Biochemist: The target is a bacterial DUF2489 domain-containing protein, possibly just one domain of it, and the binder is a nanobody.

Target sequence: MKMRHKEYIEKQRKRAANVAIGMLDGSIHYLEGAIELSSLRFEVGLPEDDKDFLAFTGVASEVDHLPIGAPRQYWSQEALYRHEPEIQQSIRWAKKISLSECKSIVARFNA

Starting nanobody: QVQLVESGGALVQPGGSLRLSCAASGFTFSITSMRWYRQAPGKEREWVAGIYLIGGDKSYEDSVEGRFTISRDDARNTVYLQMNSLKPEDTAVYYCAAKEKTSSGRTYLYWGQGTQVTVSS

This is the structural model for those sequences.
């Protein structure tokens, strides 16, 4: 990549804000969004212990055994159906523990 | 190496109660959540209940909500499943599972050997 470091960070921050907006308005699956925000933690030019991004690292760790996002393509429809109850409860839990951090990311980087 | 040992499975009459236990040992890092699955004969393993360390939330599959209660004793590294108002369709081998987050940031899901619950008159 030949992009300047500052430009790269700003691009990643805009991406994080867009993902968080989609999680809040339902256009992005909440757990997929959480996994993406977790991966962006090191790309947004913040300390490693930033509490907003650490919240999504915690969500991602709790759900990494579930078929969420691209891995779903490798699962049978019956297996996906059987796992859906746990996924839905995990969304409810994830929102309860991270919705304020989701809003914080939007406020910090949506400019 | 993480080991999970379930106990408490038994034969009970419909309407009865059981308490399952799962003791965790041998972990090097923090356990981040613990959960119960069950597998009836000829069926796939299904999630029953879970407890999340962050937030302390408990969650249940719809058919057991209101009848089953998951709890955790952190001092004993043990999770429990209190099963009330048992029905024949609750007959299954019940498995405990736990997540351990390693220093590399990867998580691994570990399984117990299972304990048999049979609900029959």
């Amino acid at each position: 990549m030949k992009m300047r470091h500052k430009e790269y960070i700003e691009k990643q921050r805009k991406r994080a804000a867009n993902v968080a907006i989609g999680m809040l308005d339902g256009s992005i699956h909440y757990l997929e969004g959480a996994i993406e925000l977790s991966s962006l933690r090191f790309e947004v030019g913040l300390p490693e212990d930033d509490k907003d991004f650490l919240a999504f690292t915690g969500v991602a760790s709790e759900v990494d055994h579930l078929p969420i996002g691209a891995p779903r393509q490798y699962w049978s429809q019956e297996a996906l159906y059987r796992h859906e109850p746990e996924i839905q409860q995990s969304i409810r839990w994830a929102k309860k523990i991270s919705l304020s951090e989701c809003k914080s990311i939007v406020a910090r980087f949506n400019a | 190496q993480v080991q999970l040992v379930e106990s408490g499975g038994a034969l009970v009459q419909p309407g009865g109660s059981l308490r399952l236990s799962c003791a965790a040992s041998g972990f090097t890092f923090s356990i981040t959540s613990m959960r119960w699955y069950r597998q009836a004969p000829g069926k796939e393993r299904e999630w029953v209940a879970g407890i999340y360390l962050i937030g302390g939330d408990k969650s249940y599959e719809d058919s057991v909500e209101g009848r089953f209660t998951i709890s955790r004793d952190d001092a004993r590294n043990t999770v429990y499943l209190q099963m009330n108002s048992l029905k024949p369709e609750d007959t299954a081998v019940y498995y405990c599972a736990a997540k351990e987050k390693t220093s590399s940031g990867r998580t691994y899901l570990y399984w117990g050997q299972g304990t048999q619950v049979t609900v029959s008159s």

Where is the site?

Structural biologist: It is mostly helical. The target presents a polar patch of Ser61, Glu62, Asp64, His65 and Glu86, beside a stretch bearing Ser90, Trp93 and Lys96. Numbering is sequential along each chain, not an antibody scheme. Structures and outcomes alike are computed, so a prediction rather than an assay settles each comparison.

Biochemist: The start is our running best. Its methionine 34, in CDR1, makes no steady target contact. What's the verdict on changing it to leucine?

Structural biologist: Unfavorable: much weaker predicted binding, with no reliable placement on the target. The contacts don't explain why.

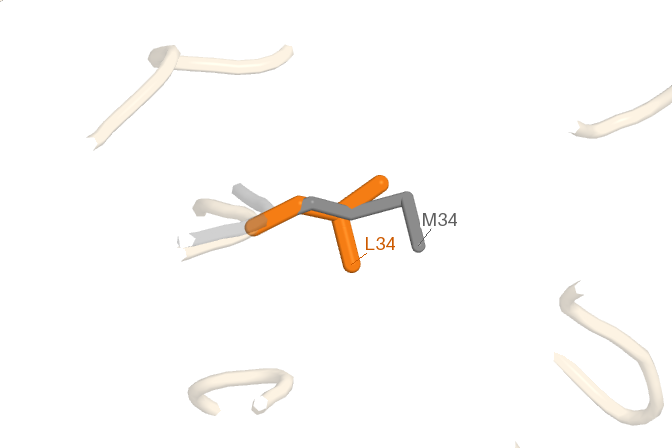
Methionine 34 to leucine, overlaid on the earlier pose, with the old side chain gray and the new orange; target residues, blue in close-ups, are too distant to appear. Only one of the repeated predictions is pictured each time, with dashes for its possible hydrogen bonds; the description keeps to bonds found in a majority of the models.

Biochemist: In CDR2, Tyr52 rests against target Glu62 and Trp93 and hydrogen-bonds to Ser90. Is tyrosine 52 to valine favorable?

Structural biologist: No, it is predicted to be strongly unfavorable, and the complex becomes uncertain. Valine probably falls short of those partners, and it has no hydroxyl.

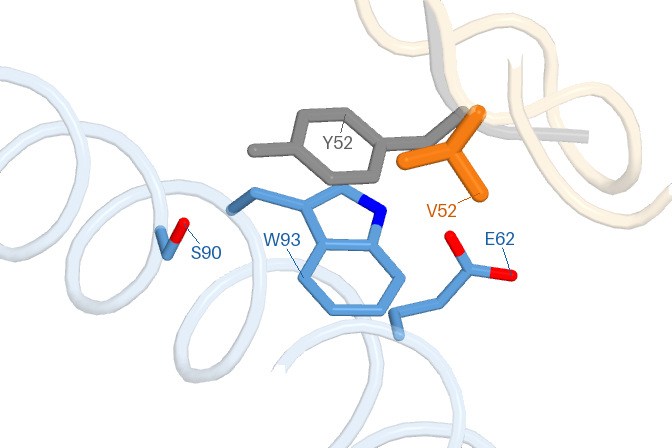
Tyrosine 52 to valine on the earlier pose, with target Glu62, Ser90 and Trp93.

Biochemist: Which way does affinity move with tyrosine 52 to aspartate, facing the same partners?

Structural biologist: Sharply downward in the prediction, with no convincing pose. Aspartate is polar, but it lacks the ring and may be repelled by target Glu62.

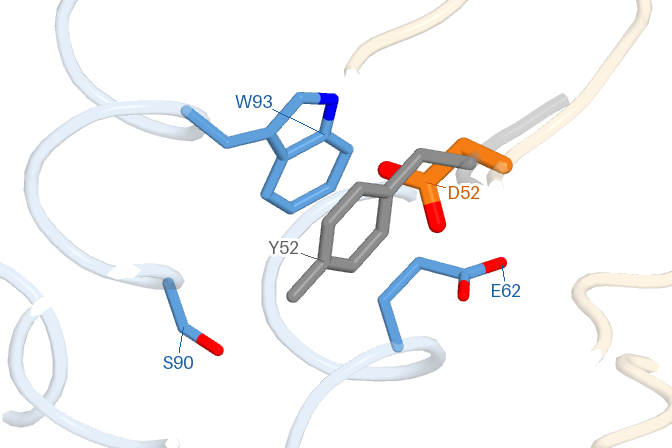
Tyrosine 52 to aspartate on the earlier pose, with target Glu62, Ser90 and Trp93.

Biochemist: CDR3's Thr107 touches target Ser61 and hydrogen-bonds to Asp64. What's the verdict on threonine 107 to isoleucine?

Structural biologist: Much weaker predicted binding, and no dependable pose. The likely cost is putting a larger, nonpolar group where a hydroxyl meets a carboxylate.

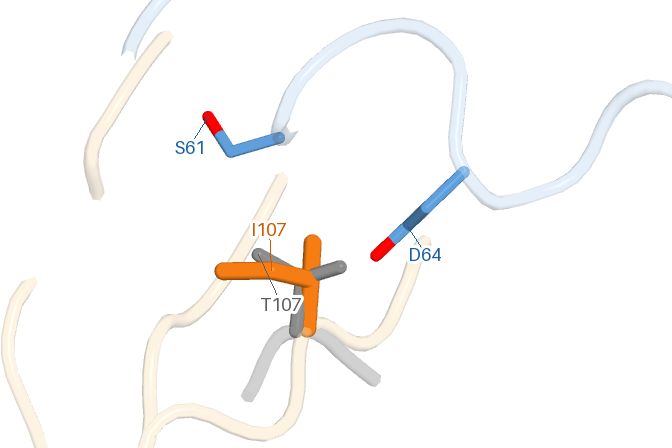
Threonine 107 to isoleucine, with target Ser61 and Asp64.

Biochemist: CDR1's Arg35 forms salt bridges with target Glu62 and Glu86 and a hydrogen bond with His65. Does arginine 35 to tyrosine favor binding?

Structural biologist: No, the variant is predicted to be far worse and cannot be placed confidently. A rigid, bulky ring may fit poorly between those acids.

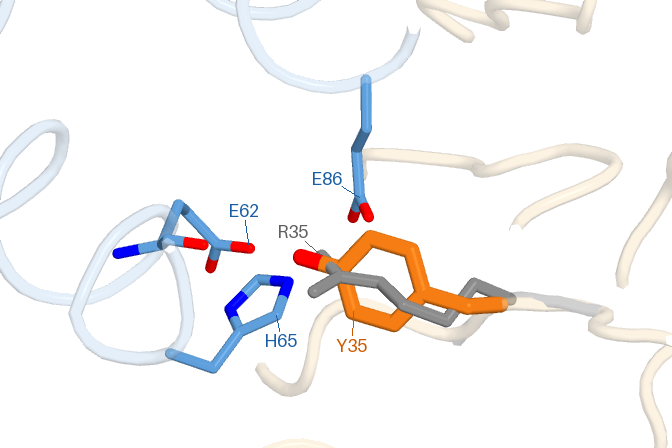
Arginine 35 to tyrosine on the earlier pose, with target Glu62, His65 and Glu86.

Biochemist: From those same contacts, where does arginine 35 to lysine take affinity?

Structural biologist: Upward, as modelled, and this becomes the running best. Lysine keeps both salt bridges but gives up the bond to target His65. Its slimmer tip may settle more easily between the acids, though the contacts alone don't explain the gain.

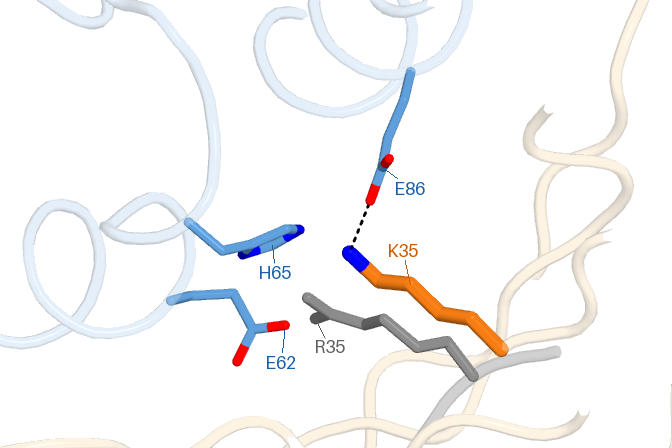
Arginine 35 to lysine, with target Glu62, His65 and Glu86.

Biochemist: What's the verdict on serine 33 to leucine, glycine 105 to phenylalanine and threonine 107 to serine together? Binder Ser33 hydrogen-bonds to target Glu62, Gly105 grazes target Ser61, and Thr107 bonds to target Asp64 and the Ser61 backbone.

Structural biologist: Far weaker computed binding, without a trustworthy pose. Enlarging two small residues could crowd the helix, but no edit can be singled out.

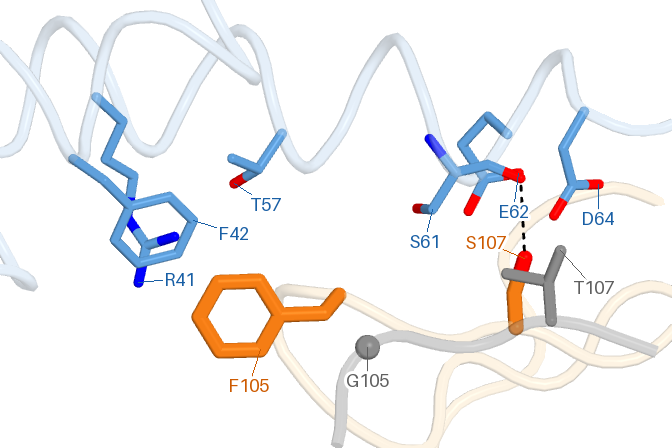
Threonine 107 to serine and glycine 105 to phenylalanine, with target residues including Ser61, Glu62 and Asp64.

Biochemist: Is it favorable to combine threonine 32 to arginine, lysine 35 to tyrosine and threonine 107 to phenylalanine? The old residues bond, respectively, to the target's Glu62, its two glutamates, and its Ser61 and Asp64.

Structural biologist: No, the prediction is heavily unfavorable and the arrangement unresolved. Tyrosine at 35 already fares badly alone, though all three edits add bulk and could contribute.

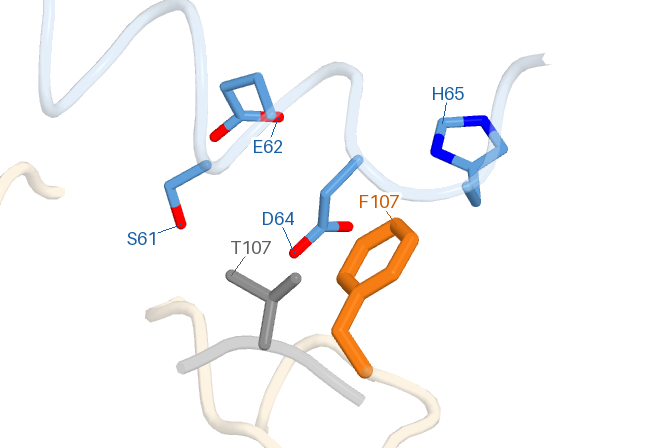
Threonine 107 to phenylalanine, with target Ser61, Glu62, Asp64 and His65.

Biochemist: Which way does affinity go with just threonine 32 to lysine, at that CDR1 hydrogen bond to target Glu62?

Structural biologist: Predicted affinity falls steeply, and no clear pose emerges. A nearby acid doesn't guarantee a salt bridge; perhaps there is no room for a long side chain.

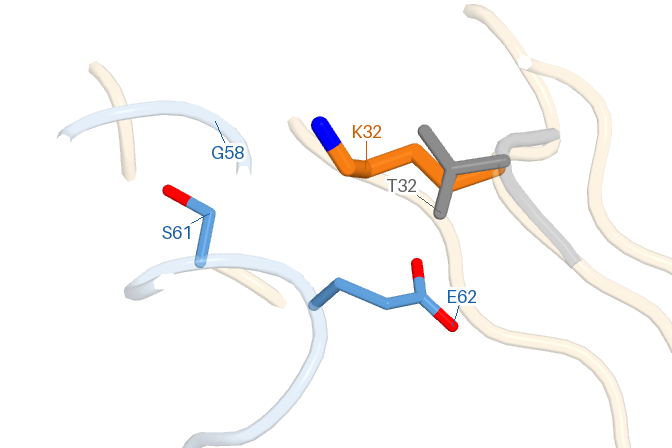
Threonine 32 to lysine on the earlier pose, with target Gly58, Ser61 and Glu62.

Biochemist: Binder Gly55 brushes target Ile97, Asp57 lies against target Trp93 and pairs with Lys96, and Leu109 contacts target His65. What's the verdict on glycine 55 to histidine, aspartate 57 to serine and leucine 109 to isoleucine?

Structural biologist: Binding is expected to be much weaker, with the placement uncertain. Losing the salt bridge or glycine's backbone freedom might be responsible, but the effects aren't separable.

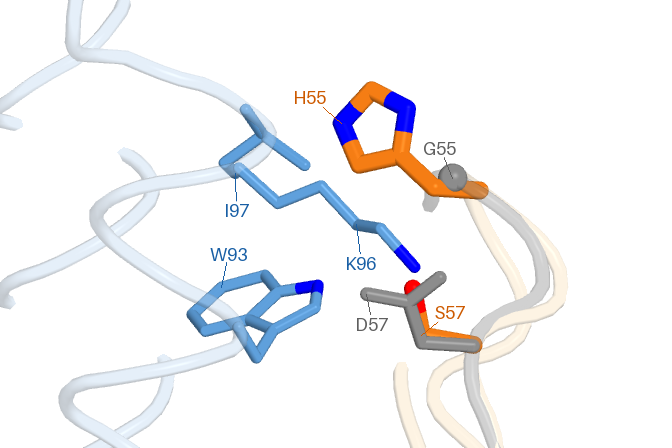
Glycine 55 to histidine and aspartate 57 to serine on the earlier pose, with target Trp93, Lys96 and Ile97.

Biochemist: CDR3's Lys99 forms a salt bridge with target Asp64 and hydrogen-bonds to His65 and the Glu62 backbone. Is lysine 99 to glutamate favorable alongside threonine 107 to serine and leucine 109 to glycine, which face the same patch?

Structural biologist: No, very unfavorable in the prediction, with no settled pose. Reversing the charge beside target Asp64 plausibly causes repulsion, although the other edits also remove packing surface.

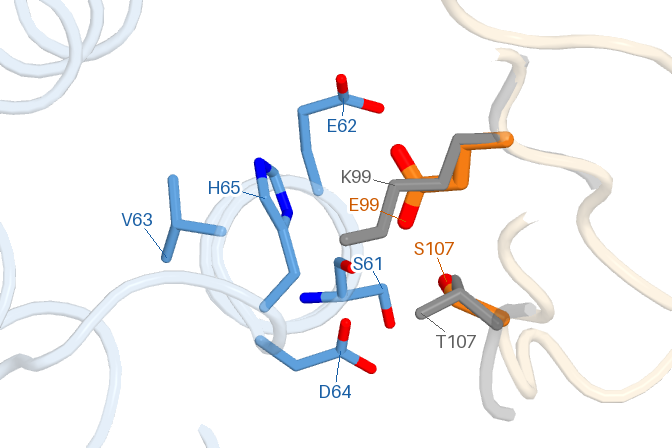
Lysine 99 to glutamate and threonine 107 to serine on the earlier pose, with target Ser61 through His65.

Biochemist: Binder Tyr52 still meets target Glu62, Ser90 and Trp93. Where does affinity move with tyrosine 52 to lysine?

Structural biologist: Far downward, as computed, again without a credible pose. A flexible, charged chain apparently cannot replace a flat ring tipped with a hydroxyl.

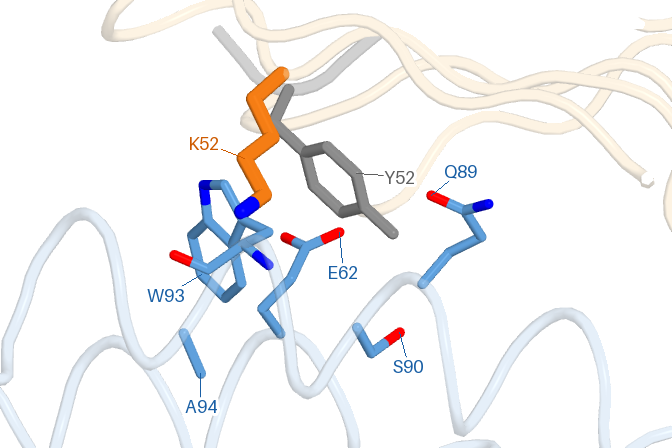
Tyrosine 52 to lysine on the earlier pose, with target residues including Glu62, Ser90 and Trp93.

Biochemist: CDR3's Lys101 only skims target Gly58 and Ser61. What's the verdict on lysine 101 to phenylalanine?

Structural biologist: Favorable: stronger predicted binding, so Phe101 joins Lys35 in the running best. The ring lies against target Ser61 and Glu62, probably covering helix surface that lysine leaves open. Binder Tyr52 engages target Ser90 more fully and Ile54 reaches target Gly58, while binder Thr32 loses its hydrogen bond and Tyr37 and Leu109 lose packing.

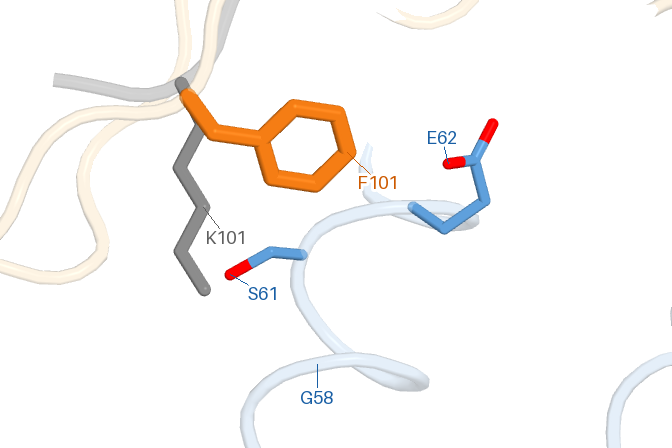
Lysine 101 to phenylalanine, with target Gly58, Ser61 and Glu62.

Biochemist: Binder Tyr52 now bonds to both the side chain and backbone of target Ser90, besides its packing. Is tyrosine 52 to phenylalanine favorable?

Structural biologist: No, it is predicted to be much worse. The ring still touches target Glu62 and Trp93, but the Ser90 contacts vanish, and binder Ile54 loses its packing. Since only the hydroxyl is removed, that group likely anchors the loop.

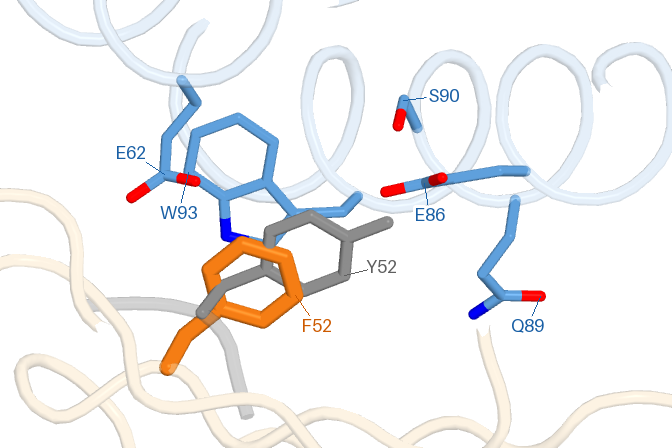
Tyrosine 52 to phenylalanine, with target residues including Glu62, Ser90 and Trp93.

Biochemist: Which way does affinity move with isoleucine 31 to serine, methionine 34 to leucine and lysine 35 to arginine? Of these CDR1 residues, only Lys35 has steady contacts, with target Glu62 and Glu86.

Structural biologist: Upward in the prediction, and all three enter the running best. Arg35 keeps both salt bridges and adds hydrogen bonds to target His65 and the Glu62 backbone. In the framework, Glu61 meets target Pro85 and Glu46 pairs with target Arg82, though binder Lys43 brings a like charge nearby. Earlier comparisons go against both Leu34 and Arg35, so their effects seem to depend on context, and no single edit earns the credit.

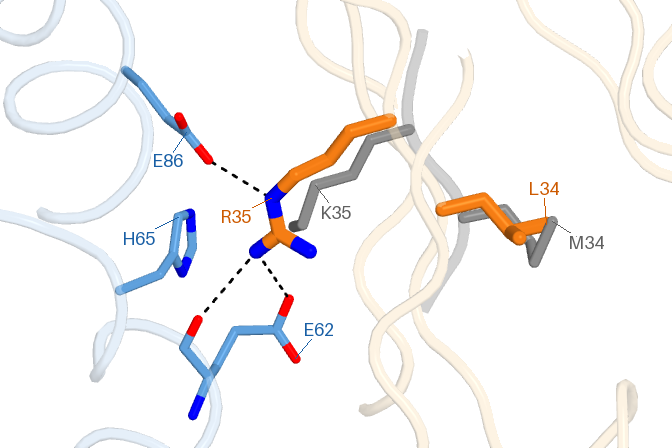
Lysine 35 to arginine and methionine 34 to leucine, with target Glu62, His65 and Glu86.

Biochemist: What's the verdict on serine 33 to tyrosine, tyrosine 52 to glycine and threonine 107 to asparagine? The old residues hydrogen-bond to target Glu62, Ser90 and Asp64, respectively.

Structural biologist: Much weaker modelled binding, with no reliable arrangement. Removing binder Tyr52 could be enough, given its other replacements, but it isn't isolated here.

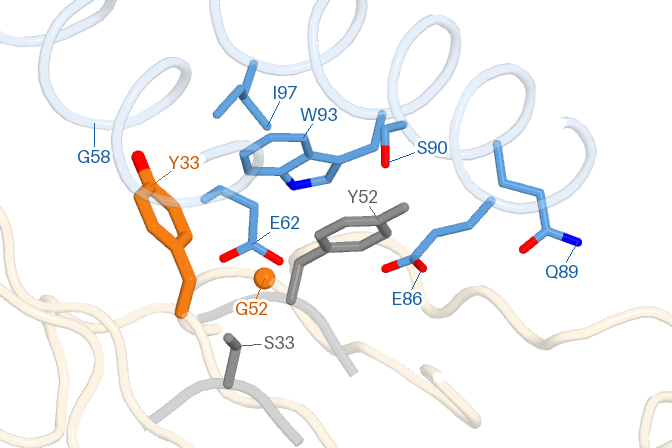
Tyrosine 52 to glycine and serine 33 to tyrosine, with target residues including Glu62, Ser90 and Trp93.

Biochemist: Are leucine 34 to methionine, leucine 53 to alanine and serine 103 to arginine favorable together? CDR2's Leu53 just grazes target Glu62, and the others have no steady partner.

Structural biologist: No, the computed result is far worse. None of the new residues holds a target contact, and the framework loses its salt bridge to target Arg82 and its contact with Glu78. Altered loop shape is possible, but the local contacts offer little explanation.

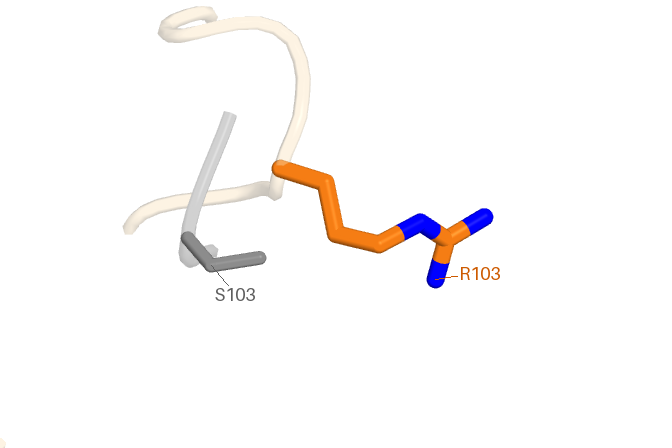
Serine 103 to arginine, with no target residue near enough to draw.

Biochemist: Binder Ser33 bonds to target Glu62, and Ile54 touches target Gly58 and Ile97. The backbones of Ile54 and Gly105 bond to target Trp93 and Ser61, respectively. Where does affinity go with serine 33 to histidine, isoleucine 54 to glutamine and glycine 105 to asparagine?

Structural biologist: Predicted affinity drops a long way. His33 and Gln54 preserve the hydrogen bonds, but Gln54 misses target Gly58, and Asn105 loses target Ser61, only brushing target Arg41. Several small losses of fit may add up.

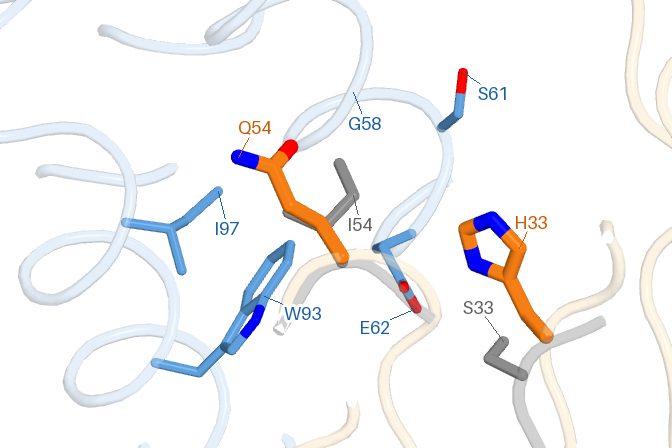
Isoleucine 54 to glutamine and serine 33 to histidine, with target residues including Gly58, Glu62, Trp93 and Ile97.

Biochemist: What's the verdict on arginine 35 to asparagine, aspartate 57 to glutamate and leucine 109 to asparagine? Arg35 holds the target's two glutamates and His65, Asp57 its Trp93 and Lys96, and Leu109 its His65.

Structural biologist: Indifferent: no real change in predicted binding, so the running best stands. Glu57 keeps the salt bridge to target Lys96, while both asparagines hardly reach the target. New backbone hydrogen bonds from binder Leu53 and Ile54 to target Glu62 may offset the loss of arginine's salt bridges.

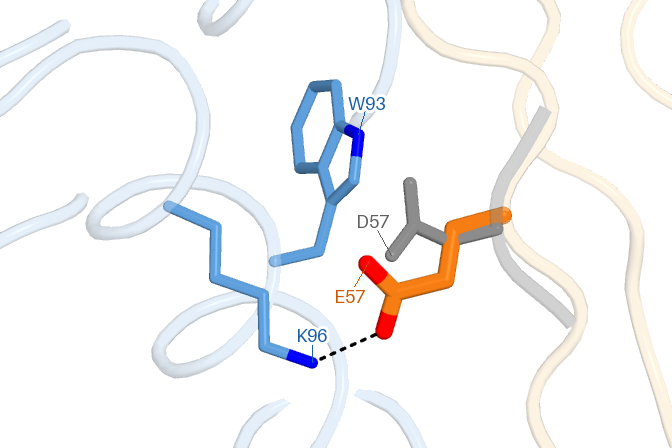
Aspartate 57 to glutamate, with target Trp93 and Lys96.

Biochemist: Which variant ranks highest overall?

Structural biologist: The one carrying isoleucine 31 to serine, methionine 34 to leucine and lysine 101 to phenylalanine, with position 35 back at arginine. It is predicted to bind far better than the start, with a confidently modelled interface.

Its sequence: QVQLVESGGALVQPGGSLRLSCAASGFTFSSTSLRWYRQAPGKEREWVAGIYLIGGDKSYEDSVEGRFTISRDDARNTVYLQMNSLKPEDTAVYYCAAKEFTSSGRTYLYWGQGTQVTVSS

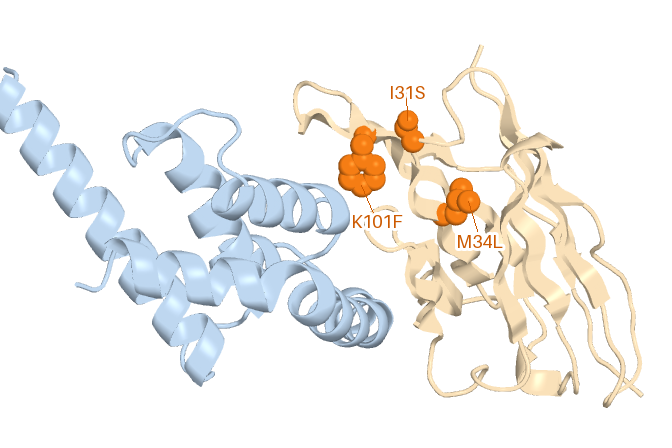
The whole final complex, with the target pale blue, the binder pale orange and side chains that differ from the start as orange spheres.

Biochemist: So what does this target want from a binder?

Structural biologist: The predictions most clearly favor tyrosine at binder position 52, its ring against target Glu62 and Trp93 and its hydroxyl on Ser90. They also favor phenylalanine over lysine at 101, covering target Ser61 and Glu62.

Around those rings, the preferred designs keep small hydroxyl residues at 33 and 107 for target Glu62 and Asp64, lysine at 99 for target Asp64, isoleucine at 54 for packing, and an acid at 57 for target Lys96, although most of that evidence comes from combined edits. Position 35 suits arginine or lysine between the target's glutamates, with asparagine tolerated in one combination. Framework Tyr37 and Trp47 contact the target around Glu86, but no variant tests them.

The predictions argue against replacing Tyr52, even with phenylalanine, and against tyrosine at 35, long basic residues at 32 and larger hydrophobic ones at 107. Bulk at 33 or 105 and an acid at 99 look risky too. Even positions without target contacts, such as 34, need judging in the context of the surrounding loop.